# Antibody variants against a Bacillales phage head-tail adapter protein

The target is a phage head-tail adapter protein from Bacillales: MLYDEFPHTVKIKEEKSVSNGSGGSTKRWEVTSEFECFMDSPSSSRLVEMKQLGVSFHRDMYYPYGIEIPVKARIEFEGVEYTAAGDAEDQGGMNEIMRLPLKRV

The starting Fv, numbered sequentially along each chain: VH: QVQLVQSGAEVKKPGASVKVSCKAFGYSFKFFYMHWVRQAPGQGLEWVGWIRPKTGKTNYAQKFQGRVTMTRDTSISTAYMELSRLRSDDTAVYYCARDLYYSDRFNRFGYWGQGTMVTVSS VL: DIQMTQSPSSVSASVGDRVTIACRASQSVDNYLNWYQQRPGKAPQLLIYAGSLLRSGVPSRFSGSGSGTDFTLTINSLQPEDFATYYCQQSLDGPATFGGGTKLEIK

Computed backbone of the complex, before any changes:
């Protein structure tokens, strides 16, 4: 089962306020963490079916149940940034493996 | 809903061993590294090591190499830390802790057990 | 090992005060610096990670700043529940190392 092996590492990026030296601040995306997951390429049939339901996405990220991914976080993999394209789904309802559809930024 | 529940307090003599347990609830136990951190009375926090429950692989702080053994039983979602050849300066509260994420790096200890007091006295 | 130095070791303050606690690393930890609160008799609780990001559920009166070697935790408008010991911890390089703690006491 691909879901029992998490061979990929992704970076979590979050937006942080950084002082601009003039009394204000600016926002930038910084790497705040990494975690192990499986970054899968969805099948053509899955892409078509989801698009027919109004969801466009590029990757499925599989990861262990029990991670709370920040709502506004970006996921970086192989130099490409993604955001959530939908809700995370518990695979089989067994509280073991989650799937999160991701779309390129 | 994540909860870590540890075994009760222990009193030991120098030279003995102690084994502390940590039972996990509310997440995929086998995937998340379990860390152990101790705190001597009136002192700060000291990292002891981690275990990866899926494989049983461990990583110990150099100070504890040769005296600590970390194990787990994935069937009951429980991690264990055993410390041998106890000395009076091993007197401490021992905590199990879990990272926010599934990673052996950048550890953010977001979930802690209640602690287990281990007292070593002659 | 990366050594973490906190100052002050203790501070007395009143409800409503603003308190700042410093943490210095012996070498750069980039932004991989966490802050914990430990109330008497309780396990530590994560307040801030990545130098400045609040853990979900942490009140906004807590803030963290800094990067590299110098970090601060600031508590604005102290509340009675904030009297505790605070620890920084670097998470860049193993083994994880903690500061010596800062005890915040009611004046």
């Amino acid at each position: 089962m691909l879901y029992d092996e998490f061979p990929h590492t992704v970076k979590i990026k979050e937006e942080k306020s950084v002082s601009n030296g003039s009394g204000g601040s600016t926002k930038r995306w910084e790497v705040t963490s990494e975690f192990e997951c499986f970054m899968d390429s969805p099948s053509s049939s899955r892409l078509v079916e989801m698009k027919q339901l109004g969801v466009s996405f590029h990757r499925d990220m599989y990861y262990p149940y029990g991670i709370e991914i920040p709502v506004k976080a970006r996921i970086e993999f192989e130099g490409v940034e993604y955001t959530a394209a939908g809700d995370a789904e518990d695979q089989g309802g067994m509280n073991e493996i989650m799937r999160l559809p991701l779309k390129r930024v | 809903q994540v909860q870590l529940v540890q075994s009760g307090a222990e009193v030991k003599k120098p030279g003995a061993s102690v084994k502390v347990s940590c039972k996990a609830f509310g997440y995929s136990f086998k995937f998340f590294y379990m860390h152990w951190v101790r705190q001597a009375p009136g002192q700060g926090l000291e990292w002891v090591g981690w275990i990866r429950p899926k494989t049983g692989k461990t990583n110990y702080a150099q100070k504890f190499q040769g005296r600590v053994t970390m194990t787990r039983d994935t069937s009951i979602s429980t991690a264990y830390m055993e410390l041998s050849r106890l000395r009076s300066d091993d007197t401490a509260v021992y905590y199990c802790a879990r990272d926010l994420y599934y990673s052996d790096r950048f550890n953010r200890f977001g979930y802690w057990g209640q602690g287990t007091m281990v007292t070593v006295s002659s | 090992d990366i050594q973490m130095t906190q100052s002050p070791s203790s501070v007395s303050a009143s409800v409503g005060d603003r308190v700042t606690i410093a943490c210095r690393a012996s070498q750069s930890v980039d932004n991989y610096l966490n802050w914990y609160q430990q109330r008497p008799g309780k396990a530590p609780q994560l307040l801030i990670y990545a130098g400045s990001l609040l853990r979900s559920g942490v009140p906004s009166r807590f803030s963290g700043s800094g990067s590299g070697t110098d970090f601060t935790l600031t508590i604005n408008s102290l509340q009675p529940e904030d009297f505790a010991t605070y620890y920084c911890q670097q998470s860049l390089d193993g083994p994880a190392t903690f500061g010596g703690g800062t005890k915040l006491e009611i004046k």

All structures and binding effects here are computed rather than measured, so even the plausible ones remain predictions.

## 1. Heavy Y101F

Heavy Tyr101 in CDR-H3 rests against target Ser33, Phe35 and Ile67. Removing its hydroxyl gives a large predicted loss against the starting design. The variant cannot be placed reliably on the target, and since the tyrosine shows no hydrogen bond, the contacts leave the loss unexplained.

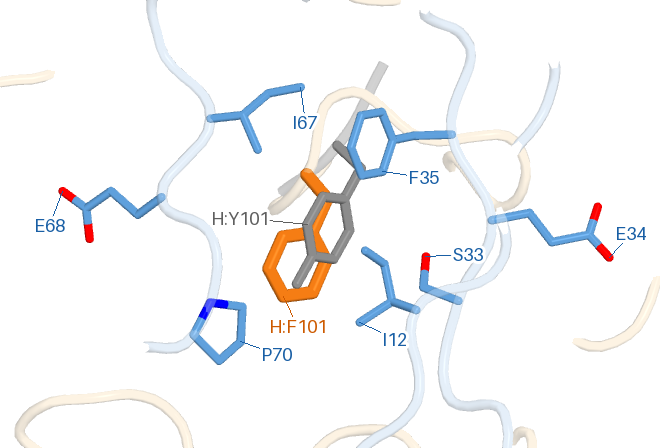
Heavy Y101F overlaid on the earlier pose near target Ser33, Phe35 and Ile67, with the old side chain gray, the new one orange and target residues blue. Each close-up shows one of several predicted models, with close polar atoms joined by dashes; the discussion ignores those that don't recur across predictions.

## 2. Heavy Y33A

In CDR-H1, heavy Tyr33 only grazes target Glu36. Alanine brings a predicted loss and leaves the binding geometry uncertain. The ring may support the neighboring loops more than it grips the target.

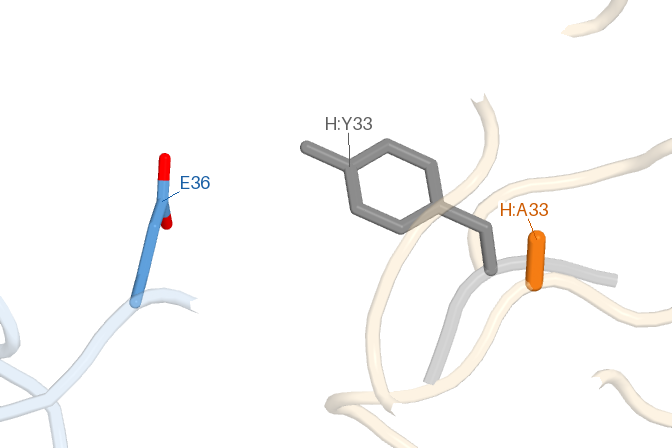
Heavy Y33A beside target Glu36.

## 3. Heavy K30R

Heavy Lys30 in CDR-H1 forms a salt bridge with target Asp4. The substitution yields a predicted gain and becomes the running best.

Arginine bridges to both target Asp4 and Glu96 and touches Met1, so its broader reach probably helps. Elsewhere, heavy Tyr102 rearranges its contacts and heavy Arg52 loses its salt bridge to target Glu36.

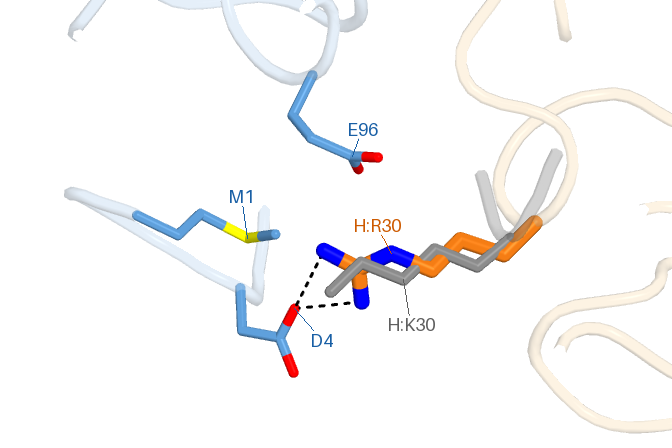
Heavy K30R with target Met1, Asp4 and Glu96.

## 4. Heavy F31L

Heavy Phe31 in CDR-H1 sits on a hydrophobic patch made of target Phe6, Pro64 and Ile97. The predicted loss with leucine is large, and no dependable pose emerges. A smaller, branched side chain probably cannot cover this patch as a flat ring does.

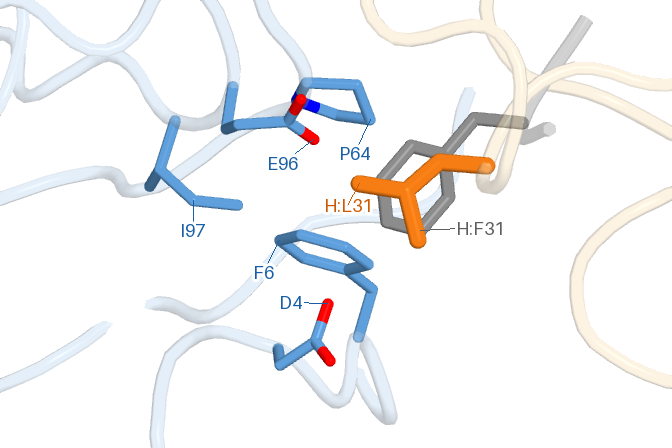
Heavy F31L among target Phe6, Pro64 and Ile97.

## 5. Heavy F32Y

Next in the loop, heavy Phe32 lies along target Pro64, Tyr65, Gly66 and Ile67. Adding a hydroxyl produces a predicted loss. Tyrosine keeps that packing and hydrogen-bonds to the target backbone at Pro64, Tyr65 and Ile67, but these bonds may not repay the cost of stripping water from a polar group.

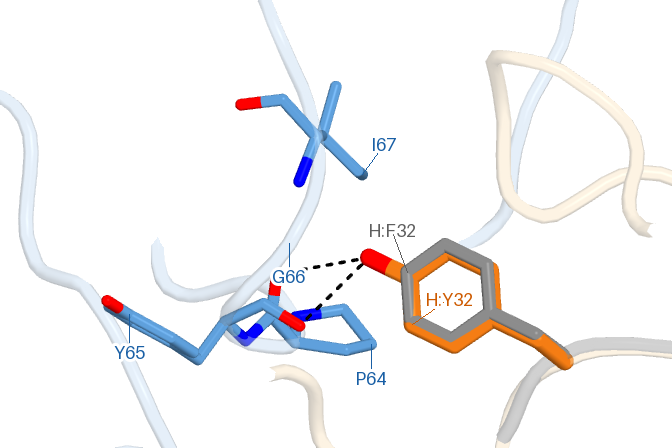
Heavy F32Y along target Pro64 through Ile67.

## 6. Light Y49M

Light Tyr49, a framework residue, leans on target Glu14 and hydrogen-bonds to it. This variant shows a large predicted loss.

Methionine makes no lasting target contact, suggesting that the ring and its hydroxyl anchor this side of the interface. The heavy chain's contacts also shift: its Ser28 and Arg98 lose bonds to the backbone of target Tyr65 and Gly66, while new polar contacts reach target Glu36 and Glu68.

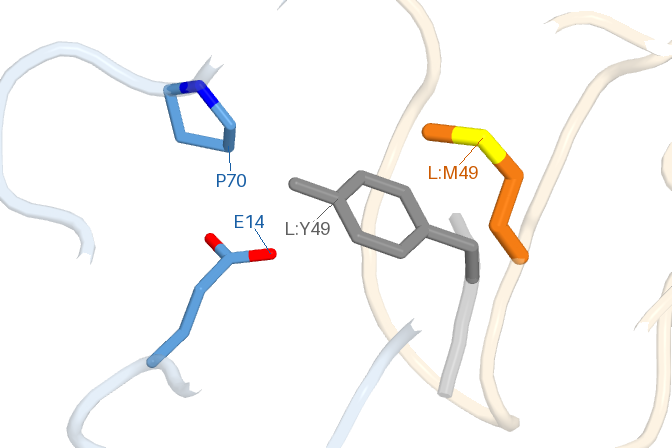
Light Y49M near target Glu14 and Pro70.

## 7. Heavy Y102P

Heavy Tyr102 in CDR-H3 contacts target Phe35, Glu36, Pro64 and Ile67, and hydrogen-bonds to the Glu36 backbone. Proline delivers a large predicted gain and joins heavy K30R in the running best.

Its compact ring keeps the hydrophobic contacts with target Phe35, Pro64 and Ile67. Heavy Arg52 regains its bridge to target Glu36, heavy Ser103 bonds to the target Glu34 backbone, and heavy Phe106 reaches target Thr32, although heavy Lys54 loses its bond to target Asp4. Proline restricts backbone rotation, so it may hold the loop in a useful shape while freeing room around target Glu36.

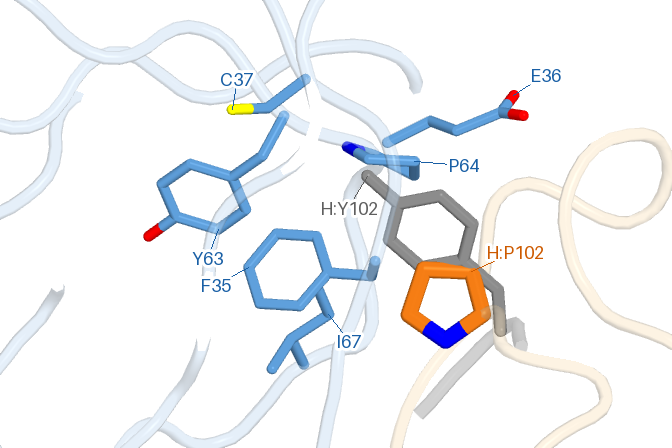
Heavy Y102P with target Phe35, Glu36, Pro64 and Ile67.

## 8. Heavy R105H

Heavy Arg105 in CDR-H3 pairs with target Glu34 in a salt bridge. A large predicted loss follows the substitution, and the complex has no trustworthy pose. Histidine is shorter and mostly uncharged at neutral pH, so it probably cannot sustain the pairing.

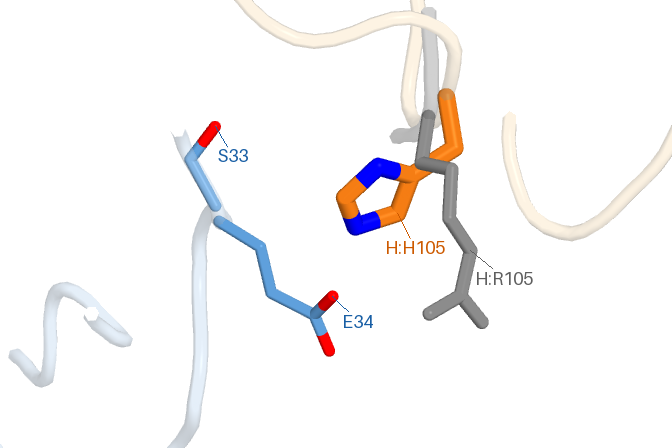
Heavy R105H overlaid on the earlier pose beside target Ser33 and Glu34.

## 9. Heavy R105W

Here tryptophan replaces the same arginine opposite target Glu34. The result is a predicted loss relative to the running best. The indole finds no stable partner on the target, which suggests that bulk cannot stand in for a long, positively charged side chain.

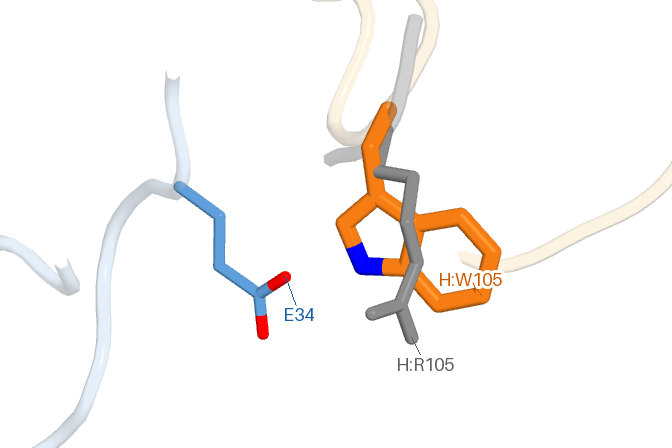
Heavy R105W near target Glu34.

## 10. Heavy S28A/R108H

Heavy Ser28 in CDR-H1 touches target Pro64 and Glu96 and bonds to the backbone of Tyr65 and Glu96. Heavy Arg108 in CDR-H3 hydrogen-bonds to target Ser33 and the Thr32 backbone. Together the substitutions give a predicted gain, and both are carried forward.

Heavy Ala28 retains a backbone-to-backbone bond with target Tyr65 and nestles against Tyr65 and Glu96. Heavy His108 keeps only the bond to target Thr32, a residue that heavy Phe106 no longer touches. Fewer hydrogen bonds do not readily explain a gain, and neither substitution can be credited alone.

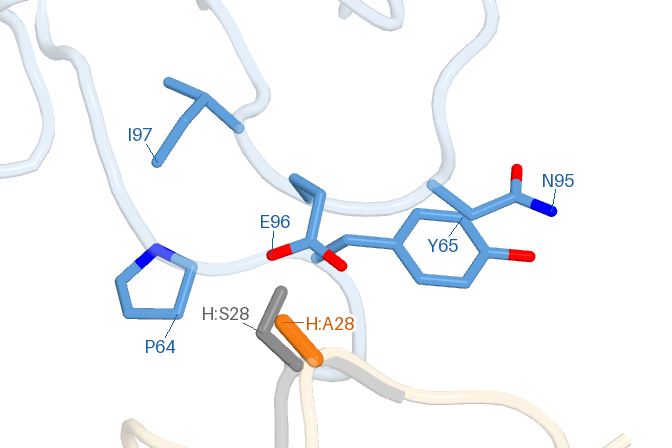
Heavy S28A with target Pro64, Tyr65 and Glu96.

## 11. Heavy H108D

Heavy His108 now hydrogen-bonds to the backbone of target Thr32. Changing it to aspartate leads to a predicted loss. Only a glancing contact with that threonine remains. Unlike histidine or arginine, a carboxylate cannot donate a hydrogen bond, and its charge probably suits this acidic surface poorly.

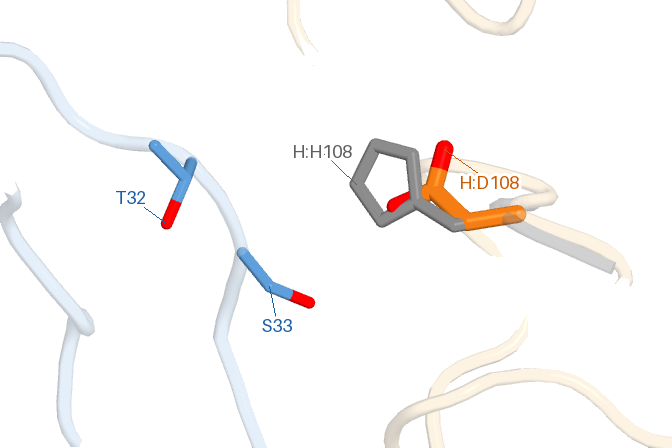
Heavy H108D beside target Thr32 and Ser33.

## 12. Heavy Y101L

In the running best, heavy Tyr101 covers target Ile12, Ser33, Phe35 and Ile67. Leucine incurs a large predicted loss. Of those four, it reaches only Phe35 and Ile67. Given the earlier loss with phenylalanine, the site seems to favor the whole tyrosine, hydroxyl included.

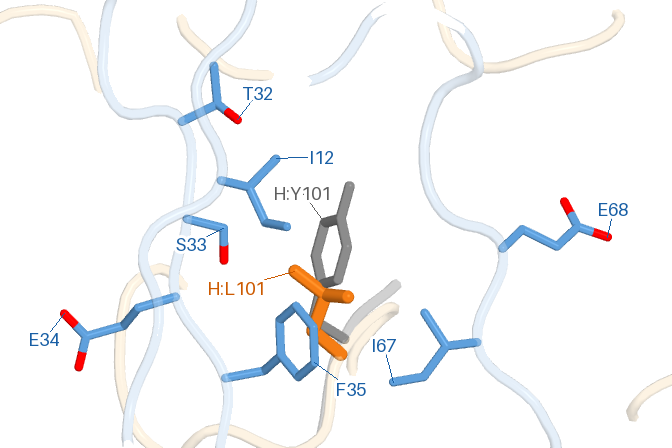
Heavy Y101L among target Ile12, Ser33, Phe35 and Ile67.

## 13. Heavy R30Y

Heavy Arg30 makes salt bridges with target Asp4 and Glu96. With tyrosine, predicted binding is about the same, so arginine stays. The new side chain lies against target Tyr3 and Asp4 and hydrogen-bonds to Asp4, which may offset the missing bridges. Positive charge appears to be just one way of engaging this patch.

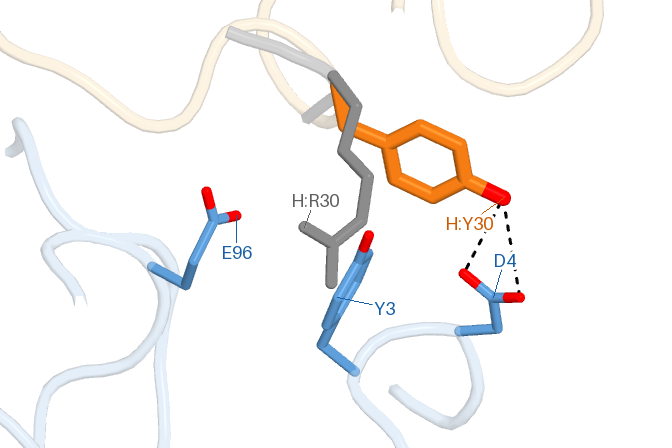
Heavy R30Y with target Tyr3, Asp4 and Glu96.

## 14. Heavy F106Y

Heavy Phe106 in CDR-H3 lies over target Ser33 and Glu34. The variant shows no clear predicted gain or loss and is not kept. Tyrosine preserves both contacts and adds target Thr32, but its hydroxyl makes no hydrogen bond to the target and probably contributes little.

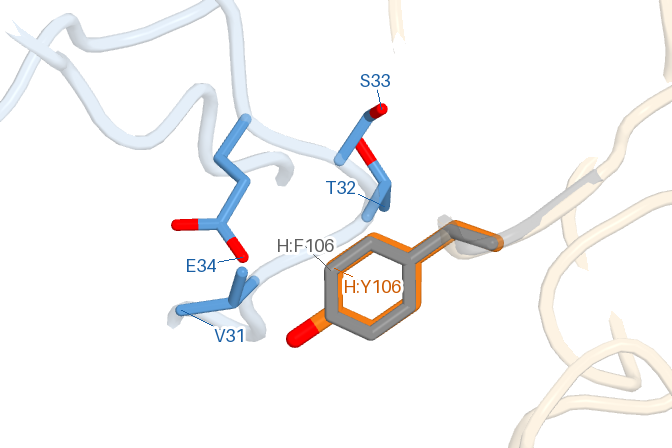
Heavy F106Y over target Thr32, Ser33 and Glu34.

## 15. Heavy S103N

Heavy Ser103 in CDR-H3 bonds to the backbone of target Glu34. The prediction hardly moves with asparagine, and serine remains. The variant keeps that bond and adds one to target Ser33, perhaps merely replacing a bond to water.

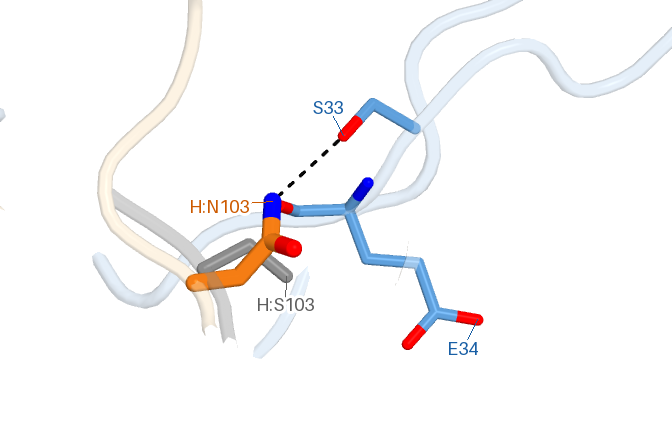
Heavy S103N beside target Ser33 and Glu34.

## 16. Heavy F32H

Heavy Phe32 still spans target Pro64 through Ile67. Histidine registers a predicted loss. It bonds to the target Tyr65 backbone but packs against only Pro64 and Ile67, and neighboring heavy Phe31 loses touch with target Ile97. As with tyrosine, a more polar ring seems a poorer match here despite the added hydrogen bonding.

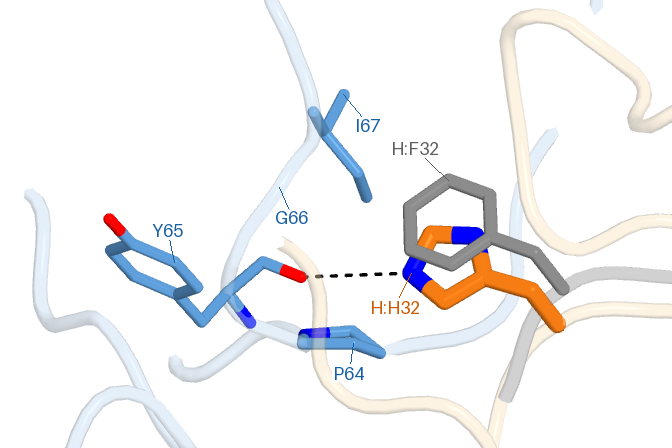
Heavy F32H along target Pro64 through Ile67.

## 17. Light Y32L

Light Tyr32 in CDR-L1 hydrogen-bonds to the backbone of target Val31. Predicted binding is essentially level after the substitution, so the running best stands. Leucine just brushes that valine, while heavy Phe106 and light Ala50 take over from light Tyr49 against target Thr32. The lost bond may be minor, or this repacking may compensate.

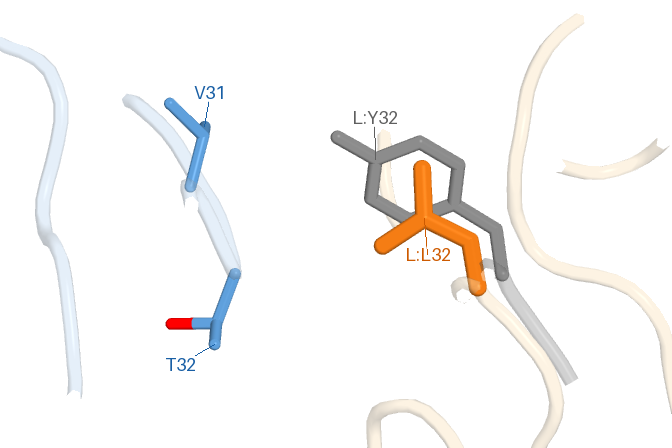
Light Y32L near target Val31 and Thr32.

## The overall best and what the predictions favor

The best design carries heavy S28A/K30R/Y102P/R108H. It shows a large predicted gain over the start, and its interface is modelled with confidence.

Its sequence: VH: QVQLVQSGAEVKKPGASVKVSCKAFGYAFRFFYMHWVRQAPGQGLEWVGWIRPKTGKTNYAQKFQGRVTMTRDTSISTAYMELSRLRSDDTAVYYCARDLYPSDRFNHFGYWGQGTMVTVSS VL: DIQMTQSPSSVSASVGDRVTIACRASQSVDNYLNWYQQRPGKAPQLLIYAGSLLRSGVPSRFSGSGSGTDFTLTINSLQPEDFATYYCQQSLDGPATFGGGTKLEIK

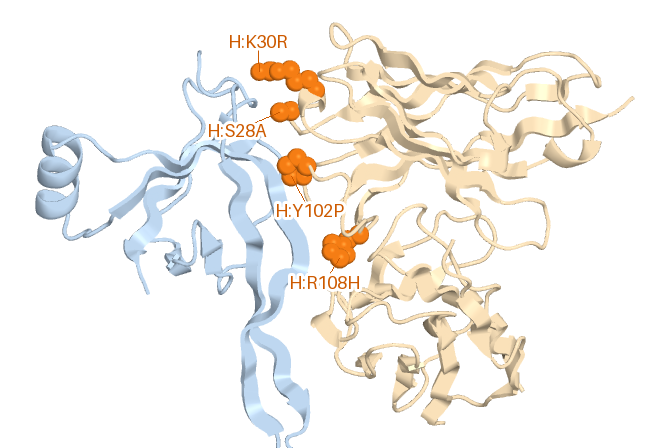
The final complex, with the target pale blue, the binder pale orange and side chains that differ from the start as orange spheres.

The predictions favor a binder that covers the target's hydrophobic center (Phe6, Phe35, Pro64, Ile67 and Ile97) with phenylalanines at heavy 31 and 32, tyrosine at heavy 101 and proline at heavy 102.

Around that center, the acidic rim favors positive charges and hydrogen-bond donors: heavy Arg105 for target Glu34, light Tyr49 for target Glu14, and arginine or tyrosine at heavy 30 for target Asp4. Heavy Ala28 and His108 are favored as a pair, and heavy Tyr33 is worth keeping despite its minimal contact. Heavy 103, heavy 106 and light 32 each tolerate the one alternative tried.

The predictions argue against trading the central aromatics for leucine, removing the hydroxyl of heavy Tyr101, putting a polar ring at heavy 32, giving up the charge at heavy 105 or placing an acid at heavy 108. Extra hydrogen bonds alone are a poor guide to predicted gain on this surface.